A largely helical site crowded with aspartate and glutamate side chains poses an awkward problem: a binder must compensate for the water it strips from those charges while fitting the aromatic and aliphatic groups beside them. The site here belonged to a DUF3268 domain-containing protein from Pecentumvirus, and the binder was an antibody Fv.

Target sequence: MKKEIPTKCPLCKGDVKYTSNANLYGKEYGNGMCYMCTSCRASSGVVSLSSREPSSTISDKSMKILKKACYGLLDQASRSCHTDQDDIMEQLAVLMKVSVDDLFNWLTKGELLKATAILSDSDNFRRATNSNKRKFYGY

Starting design: VH: EVQLVESGGGLVQPGGSLRLSCAASGFVFIKRRMNWVRQAPGKGLEWVSWIELIGSYSYYADSVKGRFTISRDNAKNSLSLQMNSLRDEDTAVYYCARTYLYLGQRGLDVWGQGTTVTVSS VL: DIQMTQSPSSVSASVGDRVTITCRASQGISNYLAWYQQKPGKAPKFLIYAASILASGVPSRFSGSGSGTDFTLTISSLQPEDFATYYCLQSYDSSETFGGGTKVEIK

The two are predicted to dock like this:
């Protein structure tokens, strides 16, 4: 929300343009707009068309793959600990010493790798003792 | 400015189907659990369903279980409720609502204006 | 499911009065309780979470208390804009449950 509008790509130093996300994906998704580097095509989404606030750091394909992996690992950790996905995200933020608001969109590639490592070991998280939570997650 | 806008309400016969939609803007949609809450005319609030961040889990009130399906499309910032086998008692205003979580504590912090479903023979 | 019982179902009060609304859970829910205000024809407004913490922008005349099974919402000095129906919601269980509501009427 307080993040600056990107004008330079942090990965390759190219110019960043506010443009249709069809230029990136071949068809429009979501609200249809993105910030895209004109040199390396790394990109960020947009929170809303009125604010034009970026939804993430300018990210390349490997960072986007890592973000998707983090959500998959989040689901696995939630199942292993018998607690909700957003509870695991709060615990992860504490372990990484970042704001929960920065997960995962505002992380560097190194921080994304650290997040995958922490999420891959469910012993890092507080397990639910509530029997209703255990029944809900199908244990 | 965070907004939730419901659509898809209308008049339907008992046994019929409707699909409700909720368009979300002003926040990172995948980071929030999403909910449907309904209110029958002159009655109190009834929680209907929620869906987790990536859509892998959902939970339903017993009154709608097996008939309603909640879903989300995180690429399109949309929440949906597929309502099948509709009954007279499903007549209500249906609200889309976003979950707030802070230090393990929850609330429904943002609500849409609602969309009206009328089930009448 | 956890049943939430609100009382009273309605109350008539004058501007400046102290109004207390109660919510009782059918089992212990720790502090996993929120309060909402709803005016006629409008969506509910988030008032309180964690039983006692005011949501952003909520006037300080609202307060909440309780833990376990018994919870209260208090309006210390009722204002004309507080005419509304108030609901509690438990989020301890995956099947979230509203109370039946309390209508506050201004005399």
């Amino acid at each position: 929300m307080k993040k600056e509008i990107p004008t330079k790509c942090p990965l390759c130093k190219g110019d960043v343009k506010y443009t249709s996300n069809a230029n990136l994906y071949g068809k429009e998704y979501g609200n249809g707009m993105c910030y895209m580097c004109t040199s390396c095509r790394a990109s960020s989404g947009v929170v809303s068309l009125s604010s034009r606030e970026p939804s993430s750091t300018i990210s390349d394909k490997s960072m986007k793959i890592l973000k998707k992996a983090c959500y998959g690992l989040l689901d696995q950790a939630s199942r292993s600990c018998h607690t909700d996905q957003d509870d695991i995200m709060e615990q992860l933020a504490v372990l990484m010493k970042v704001s929960v608001d920065d997960l995962f969109n505002w992380l560097t590639k190194g921080e994304l790798l650290k997040a995958t490592a922490i999420l891959s070991d469910s012993d890092n998280f507080r397990r639910a003792t509530n029997s209703n939570k255990r029944k809900f997650y199908g244990y | 400015e965070v907004q939730l806008v419901e659509s898809g309400g209308g008049l339907v016969q008992p046994g019929g189907s409707l699909r409700l939609s909720c368009a979300a803007s002003g926040f990172v949609f995948i980071k929030r659990r999403m909910n449907w809450v309904r209110q029958a005319p002159g009655k109190g609030l009834e929680w209907v369903s929620w869906i987790e961040l990536i859509g892998s889990y959902s939970y339903y009130a017993d009154s709608v279980k097996g008939r309603f399906t909640i879903s989300r499309d995180n690429a399109k910032n949309s929440l949906s409720l597929q309502m099948n086998s509709l009954r007279d008692e499903d007549t209500a205003v249906y609200y889309c609502a976003r979950t707030y979580l802070y230090l393990g504590q929850r609330g429904l912090d943002v609500w849409g204006q609602g969309t009206t479903v009328t089930v009448s023979s | 499911d956890i049943q939430m019982t609100q009382s009273p179902s309605s109350v008539s009060a004058s501007v400046g009065d102290r109004v207390t609304i109660t919510c009782r859970a059918s089992q212990g829910i720790s502090n996993y309780l929120a309060w909402y205000q709803q005016k006629p024809g409008k969506a509910p407004k988030f008032l309180i979470y964690a039983a006692s913490i005011l949501a952003s922008g909520v006037p300080s005349r609202f307060s909440g208390s309780g833990s376990g099974t018994d919870f209260t919402l208090t309006i210390s000095s009722l204002q004309p804009e507080d005419f509304a129906t108030y609901y509690c919601l438990q989020s301890y269980d995956s099947s979230e449950t509203f109370g039946g509501g309390t209508k506050v009427e201004i005399k």

All structures, and the direction of every change in binding, came from computation and were not checked by experiment. Antibody residues are numbered sequentially along each chain.

## Round 1: L53->E and R106->Y

Heavy-chain L53->E and R106->Y were tried together. The backbone of L53, in CDR-H2, had hydrogen-bonded to target Q85, while R106, in CDR-H3, had formed salt bridges with target D84, D86 and D87. Predicted binding was greatly reduced, and the starting design remained the current lead. No reliable binding mode emerged. Removing a cation and adding an anion near so many acids was probably costly, though the two effects could not be separated.

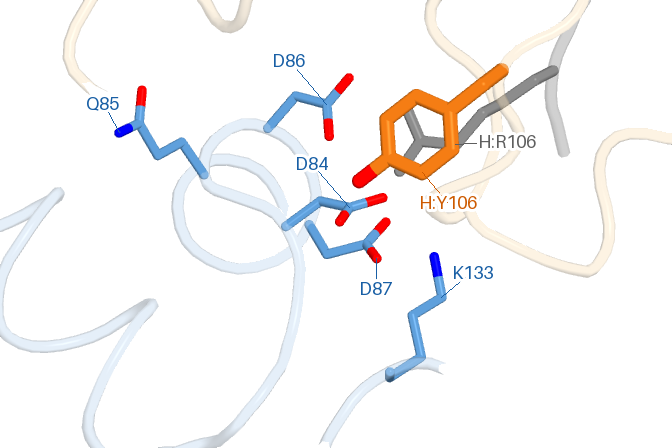
Heavy-chain R106->Y is overlaid on the earlier pose, with the old side chain gray, the new one orange and target residues, including D84, D86 and D87, blue. Dashes in these pictures mark polar contacts in a single prediction; the discussion ignores those that don't recur across predictions.

## Round 2: V28->T

Heavy-chain V28->T changed a CDR-H1 residue that only grazed target S55 and N105. The substitution was predicted to be strongly deleterious and was dropped. Threonine made no lasting contact with the target, but losing so faint a touch did not explain the size of the penalty.

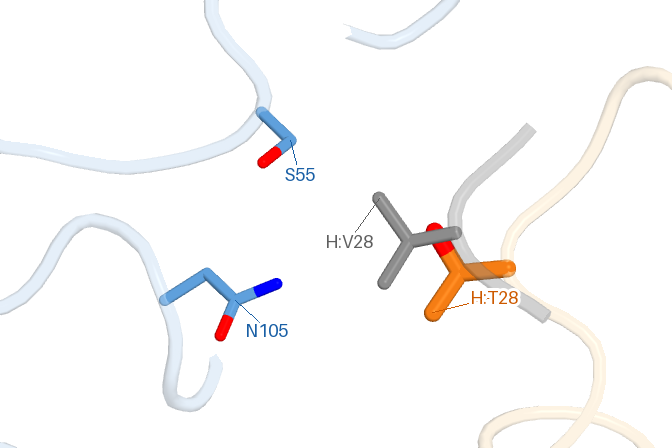
Heavy-chain V28->T is shown with target S55 and N105.

## Round 3: Y57->W and R106->Y

This round paired heavy-chain Y57->W, at a CDR-H2 position without persistent target contacts, with R106->Y, at the arginine bridging target D84, D86 and D87. Predicted affinity decreased sharply, and neither was kept. The variant could not be placed with confidence. Its resemblance to round 1 cast suspicion on the lost salt bridges, although R106->Y was never tested alone.

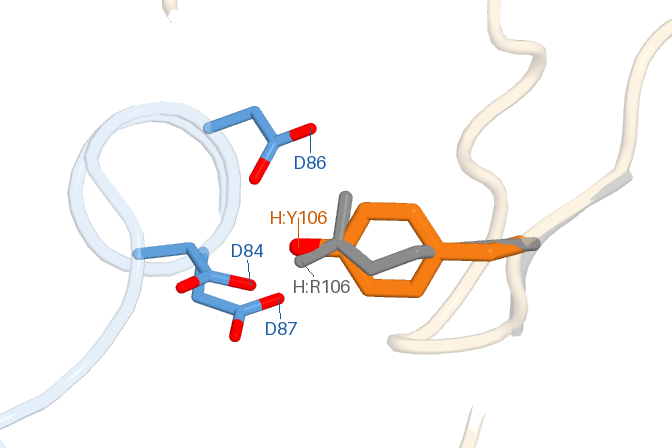
Heavy-chain R106->Y is superimposed on the earlier pose beside target D84, D86 and D87.

## Round 4: R33->Y and I54->Y

Heavy-chain R33->Y replaced a CDR-H1 salt-bridge partner of target D84, and I54->Y replaced a CDR-H2 side chain lying against target Y71 and D75. The pair was predicted to impair binding severely and was discarded. The modelled complex was too uncertain to assign contacts. Lost charge pairing, added aromatic bulk or both may have been responsible.

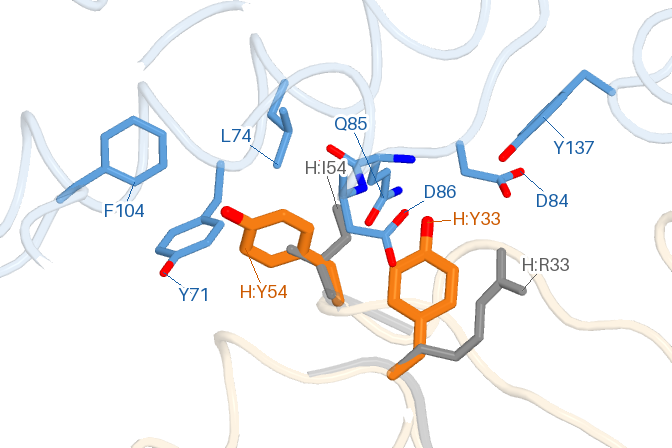
Heavy-chain R33->Y and I54->Y are laid onto the earlier pose near target Y71, L74, D84 and D86.

## Round 5: S56->L

Heavy-chain S56->L removed a CDR-H2 hydroxyl that hydrogen-bonded to target D75 and Q85. Predicted binding was reduced, so serine stayed. Leucine rested against target D75 but made neither bond, and a nonpolar contact with an acidic residue was probably poor compensation.

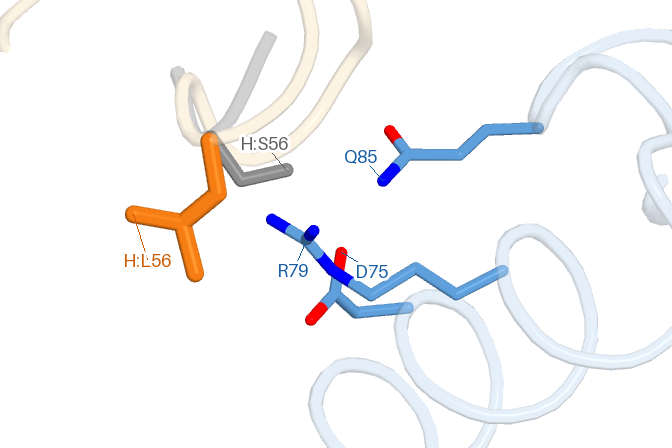
Heavy-chain S56->L appears with target D75, R79 and Q85.

## Round 6: E52->N and L53->Y

Heavy-chain E52->N and L53->Y altered adjacent CDR-H2 residues. E52 had lain against target Q85 and hydrogen-bonded to its backbone, close to the like charges of target D84 and D86. L53 had bonded to the same glutamine through its own backbone. Together the substitutions were predicted to be highly deleterious, and the current lead stood. No dependable pose was found. Neutralizing E52 should have eased repulsion, so a lost hydrogen bond or the bulkier tyrosine may have outweighed that relief.

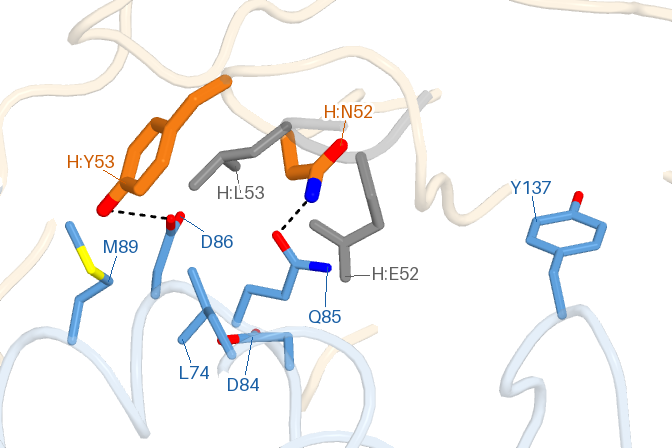
Heavy-chain E52->N and L53->Y are drawn with target D84, Q85, D86 and M89.

## Round 7: I30->R and I54->W

Heavy-chain I30->R, in CDR-H1, was combined with I54->W. Both isoleucines had touched target Y71, and I54 also met target D75. Predicted affinity decreased steeply, and the pair was set aside. The antibody's placement was uncertain. Two larger side chains may have crowded the target tyrosine, but neither could be blamed individually.

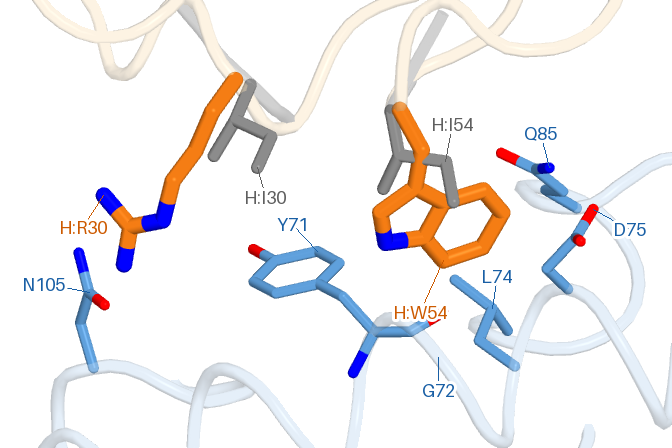
Heavy-chain I30->R and I54->W are overlaid on the earlier pose near target Y71, L74, D75 and Q85.

## Round 8: I30->M

Heavy-chain I30->M exchanged the branched side chain against target Y71 for a longer, flexible one. This was predicted to impair binding greatly, and isoleucine was retained. Methionine still touched Y71, and contacts appeared between heavy-chain Q105 and target Y139 and between light-chain Y32 and target N130. These contacts did not account for the loss; possibly a compact side chain fitted the ring better.

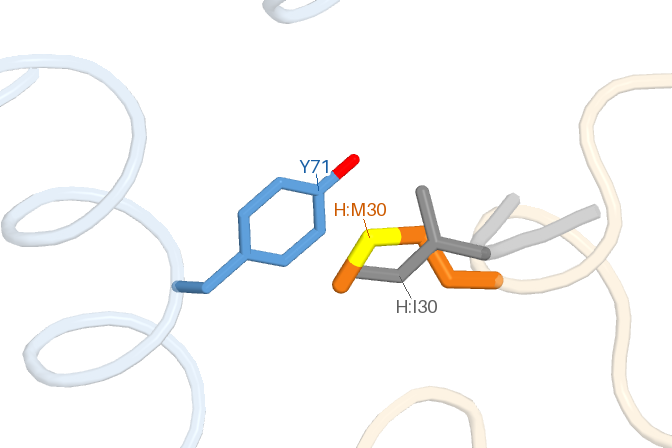
Heavy-chain I30->M is shown beside target Y71.

## Round 9: Y59->M

Heavy-chain Y59->M changed a CDR-H2 tyrosine that had no consistent contact with the target. Predicted affinity decreased, and the substitution was not adopted. Methionine reached target F136, a gain that left the result unexplained. The tyrosine may have helped support the antibody's own loop.

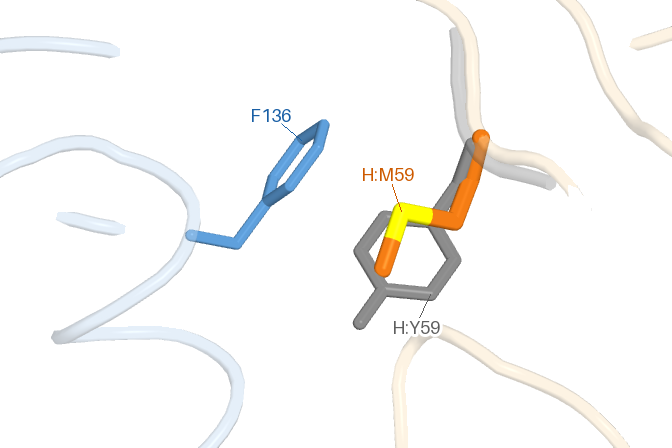
Heavy-chain Y59->M appears with target F136.

## Round 10: I30->T and Y59->L

Heavy-chain I30->T put a hydroxyl at the position touching target Y71, while Y59->L replaced the tyrosine that lacked a regular target partner. Predicted binding was much reduced, and both were dropped. With no trustworthy pose, the cause remained open: polarity at position 30 or loss of the ring at 59 could each have contributed.

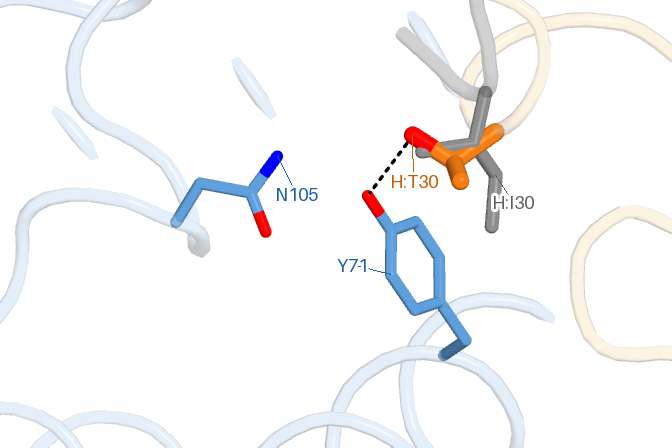
Heavy-chain I30->T is drawn with target Y71 and N105.

## Round 11: K31->N

Heavy-chain K31->N shortened and neutralized a CDR-H1 side chain that hydrogen-bonded to the backbone of target V100, D101 and L103. The substitution was predicted to be beneficial, and this variant became the current lead. Asparagine kept the bonds to V100 and L103, lost the one to D101 and added one to target Y71. Its amide can both donate and accept hydrogen bonds, which probably suited this mix of backbone groups and a phenol better than lysine, a donor only.

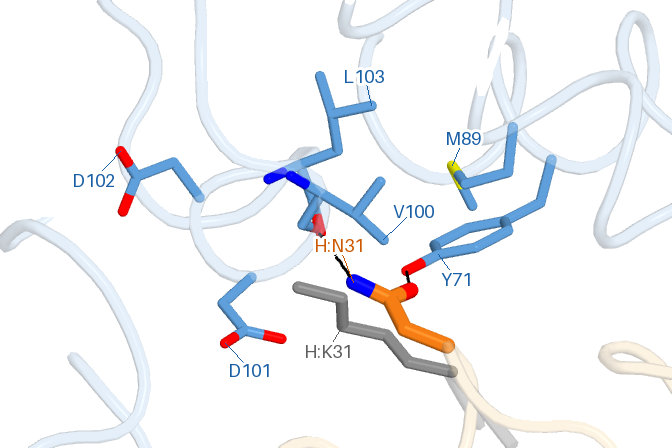
Heavy-chain K31->N is shown among target Y71, V100, D101 and L103.

## Round 12: R106->T

On the lead carrying N31, heavy-chain R106->T removed the arginine paired with target D84, D86 and D87. Predicted binding was reduced, so arginine was kept. Threonine held no stable target contact, and the pose shifted: heavy-chain E52 hydrogen-bonded to target Y137, and heavy-chain Y57 settled against target F136 and Y137. Those additions apparently could not replace a positive charge at the aspartate cluster, consistent with rounds 1 and 3.

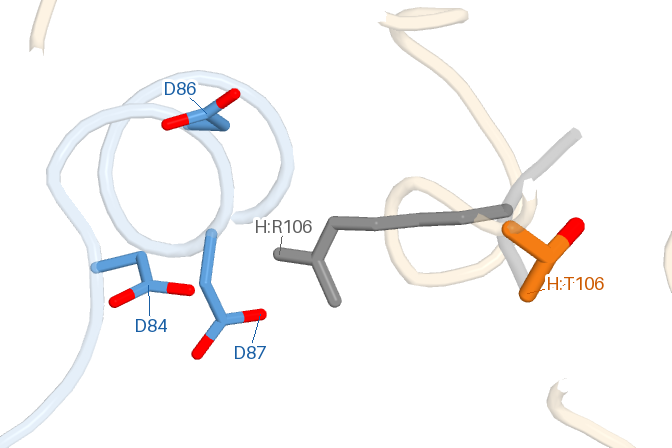
Heavy-chain R106->T appears with target D84, D86 and D87.

## Round 13: I30->V

Heavy-chain I30->V trimmed one carbon from the side chain contacting target Y71. Predicted binding was essentially unchanged, and the current lead kept isoleucine. Valine preserved the contact. Alongside methionine, and the less conclusive pairs containing arginine or threonine, this suggested a preference for compact, branched, nonpolar residues.

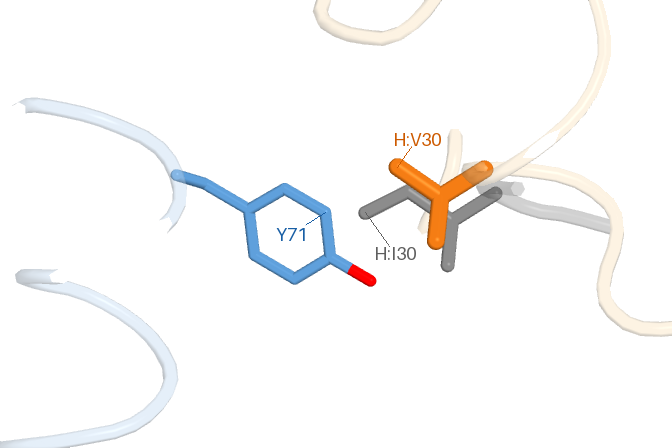
Heavy-chain I30->V is drawn beside target Y71.

## Round 14: E52->D and I54->L

Heavy-chain E52->D shortened the acid that touched target D84 and Q85, bonded to the Q85 backbone and lay near the charges of D84 and D86. The accompanying I54->L reshaped a residue that contacted target Y71 and D75 and bonded through its backbone to Q85. Predicted affinity increased, and both substitutions entered the current lead.

In a shifted pose, heavy-chain D52 touched and hydrogen-bonded to target Q85 without the close approach to like charges. Heavy-chain L54 kept the isoleucine's contacts and also leaned on Q85, while heavy-chain N31 reached target M89. Less repulsion and a closer fit were plausible reasons, but neither substitution was tested separately.

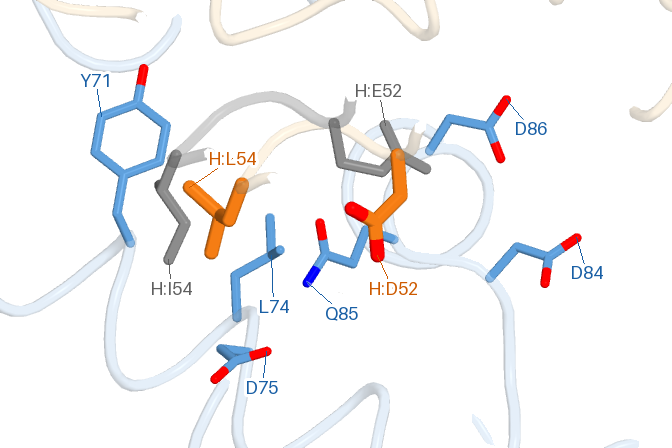
Heavy-chain E52->D and I54->L are shown with target Y71, D75, D84, Q85 and D86.

## The resulting design

The best design overall carried heavy-chain K31->N, E52->D and I54->L. Its predicted binding was greatly improved over the start, and its interface was modelled with confidence.

Final design: VH: EVQLVESGGGLVQPGGSLRLSCAASGFVFINRRMNWVRQAPGKGLEWVSWIDLLGSYSYYADSVKGRFTISRDNAKNSLSLQMNSLRDEDTAVYYCARTYLYLGQRGLDVWGQGTTVTVSS VL: DIQMTQSPSSVSASVGDRVTITCRASQGISNYLAWYQQKPGKAPKFLIYAASILASGVPSRFSGSGSGTDFTLTISSLQPEDFATYYCLQSYDSSETFGGGTKVEIK

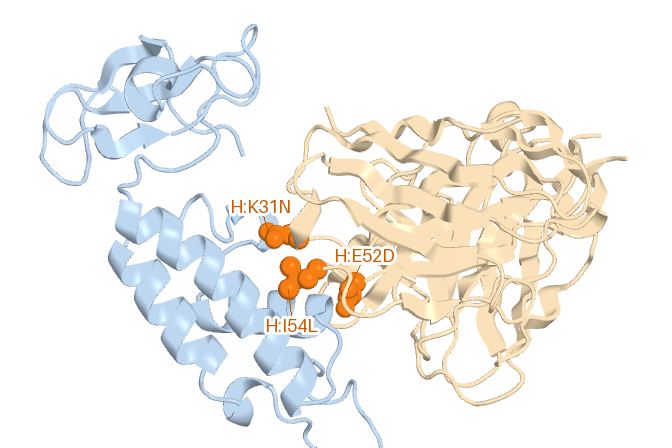
The whole final complex is shown with the target pale blue, the binder pale orange and the side chains that differ from the start as orange spheres.

The predictions favored heavy-chain arginines facing the target's D84, D86 and D87 cluster, most directly at position 106 and more tentatively at 33. Around target Y71, they favored isoleucine or valine at heavy-chain 30 and a hydrogen-bonding amide at 31. Near target D75 and Q85, they favored a small hydroxyl at heavy-chain 56, with aspartate at 52 and leucine at 54 as a pair. Heavy-chain L53 at target Q85, heavy-chain R32 at target D101, CDR-H3 at target E90 and light-chain Y32, S91 and Y92 at target R134 completed the modelled interface, though none of these contacts was tested alone.

The predictions argued against removing positive charge from the aspartate cluster, putting longer or bulkier side chains against target Y71, and trading the hydrogen bonds of heavy-chain S56 for nonpolar contact. They also favored leaving heavy-chain V28 and Y59 in place, however little those residues touched the target.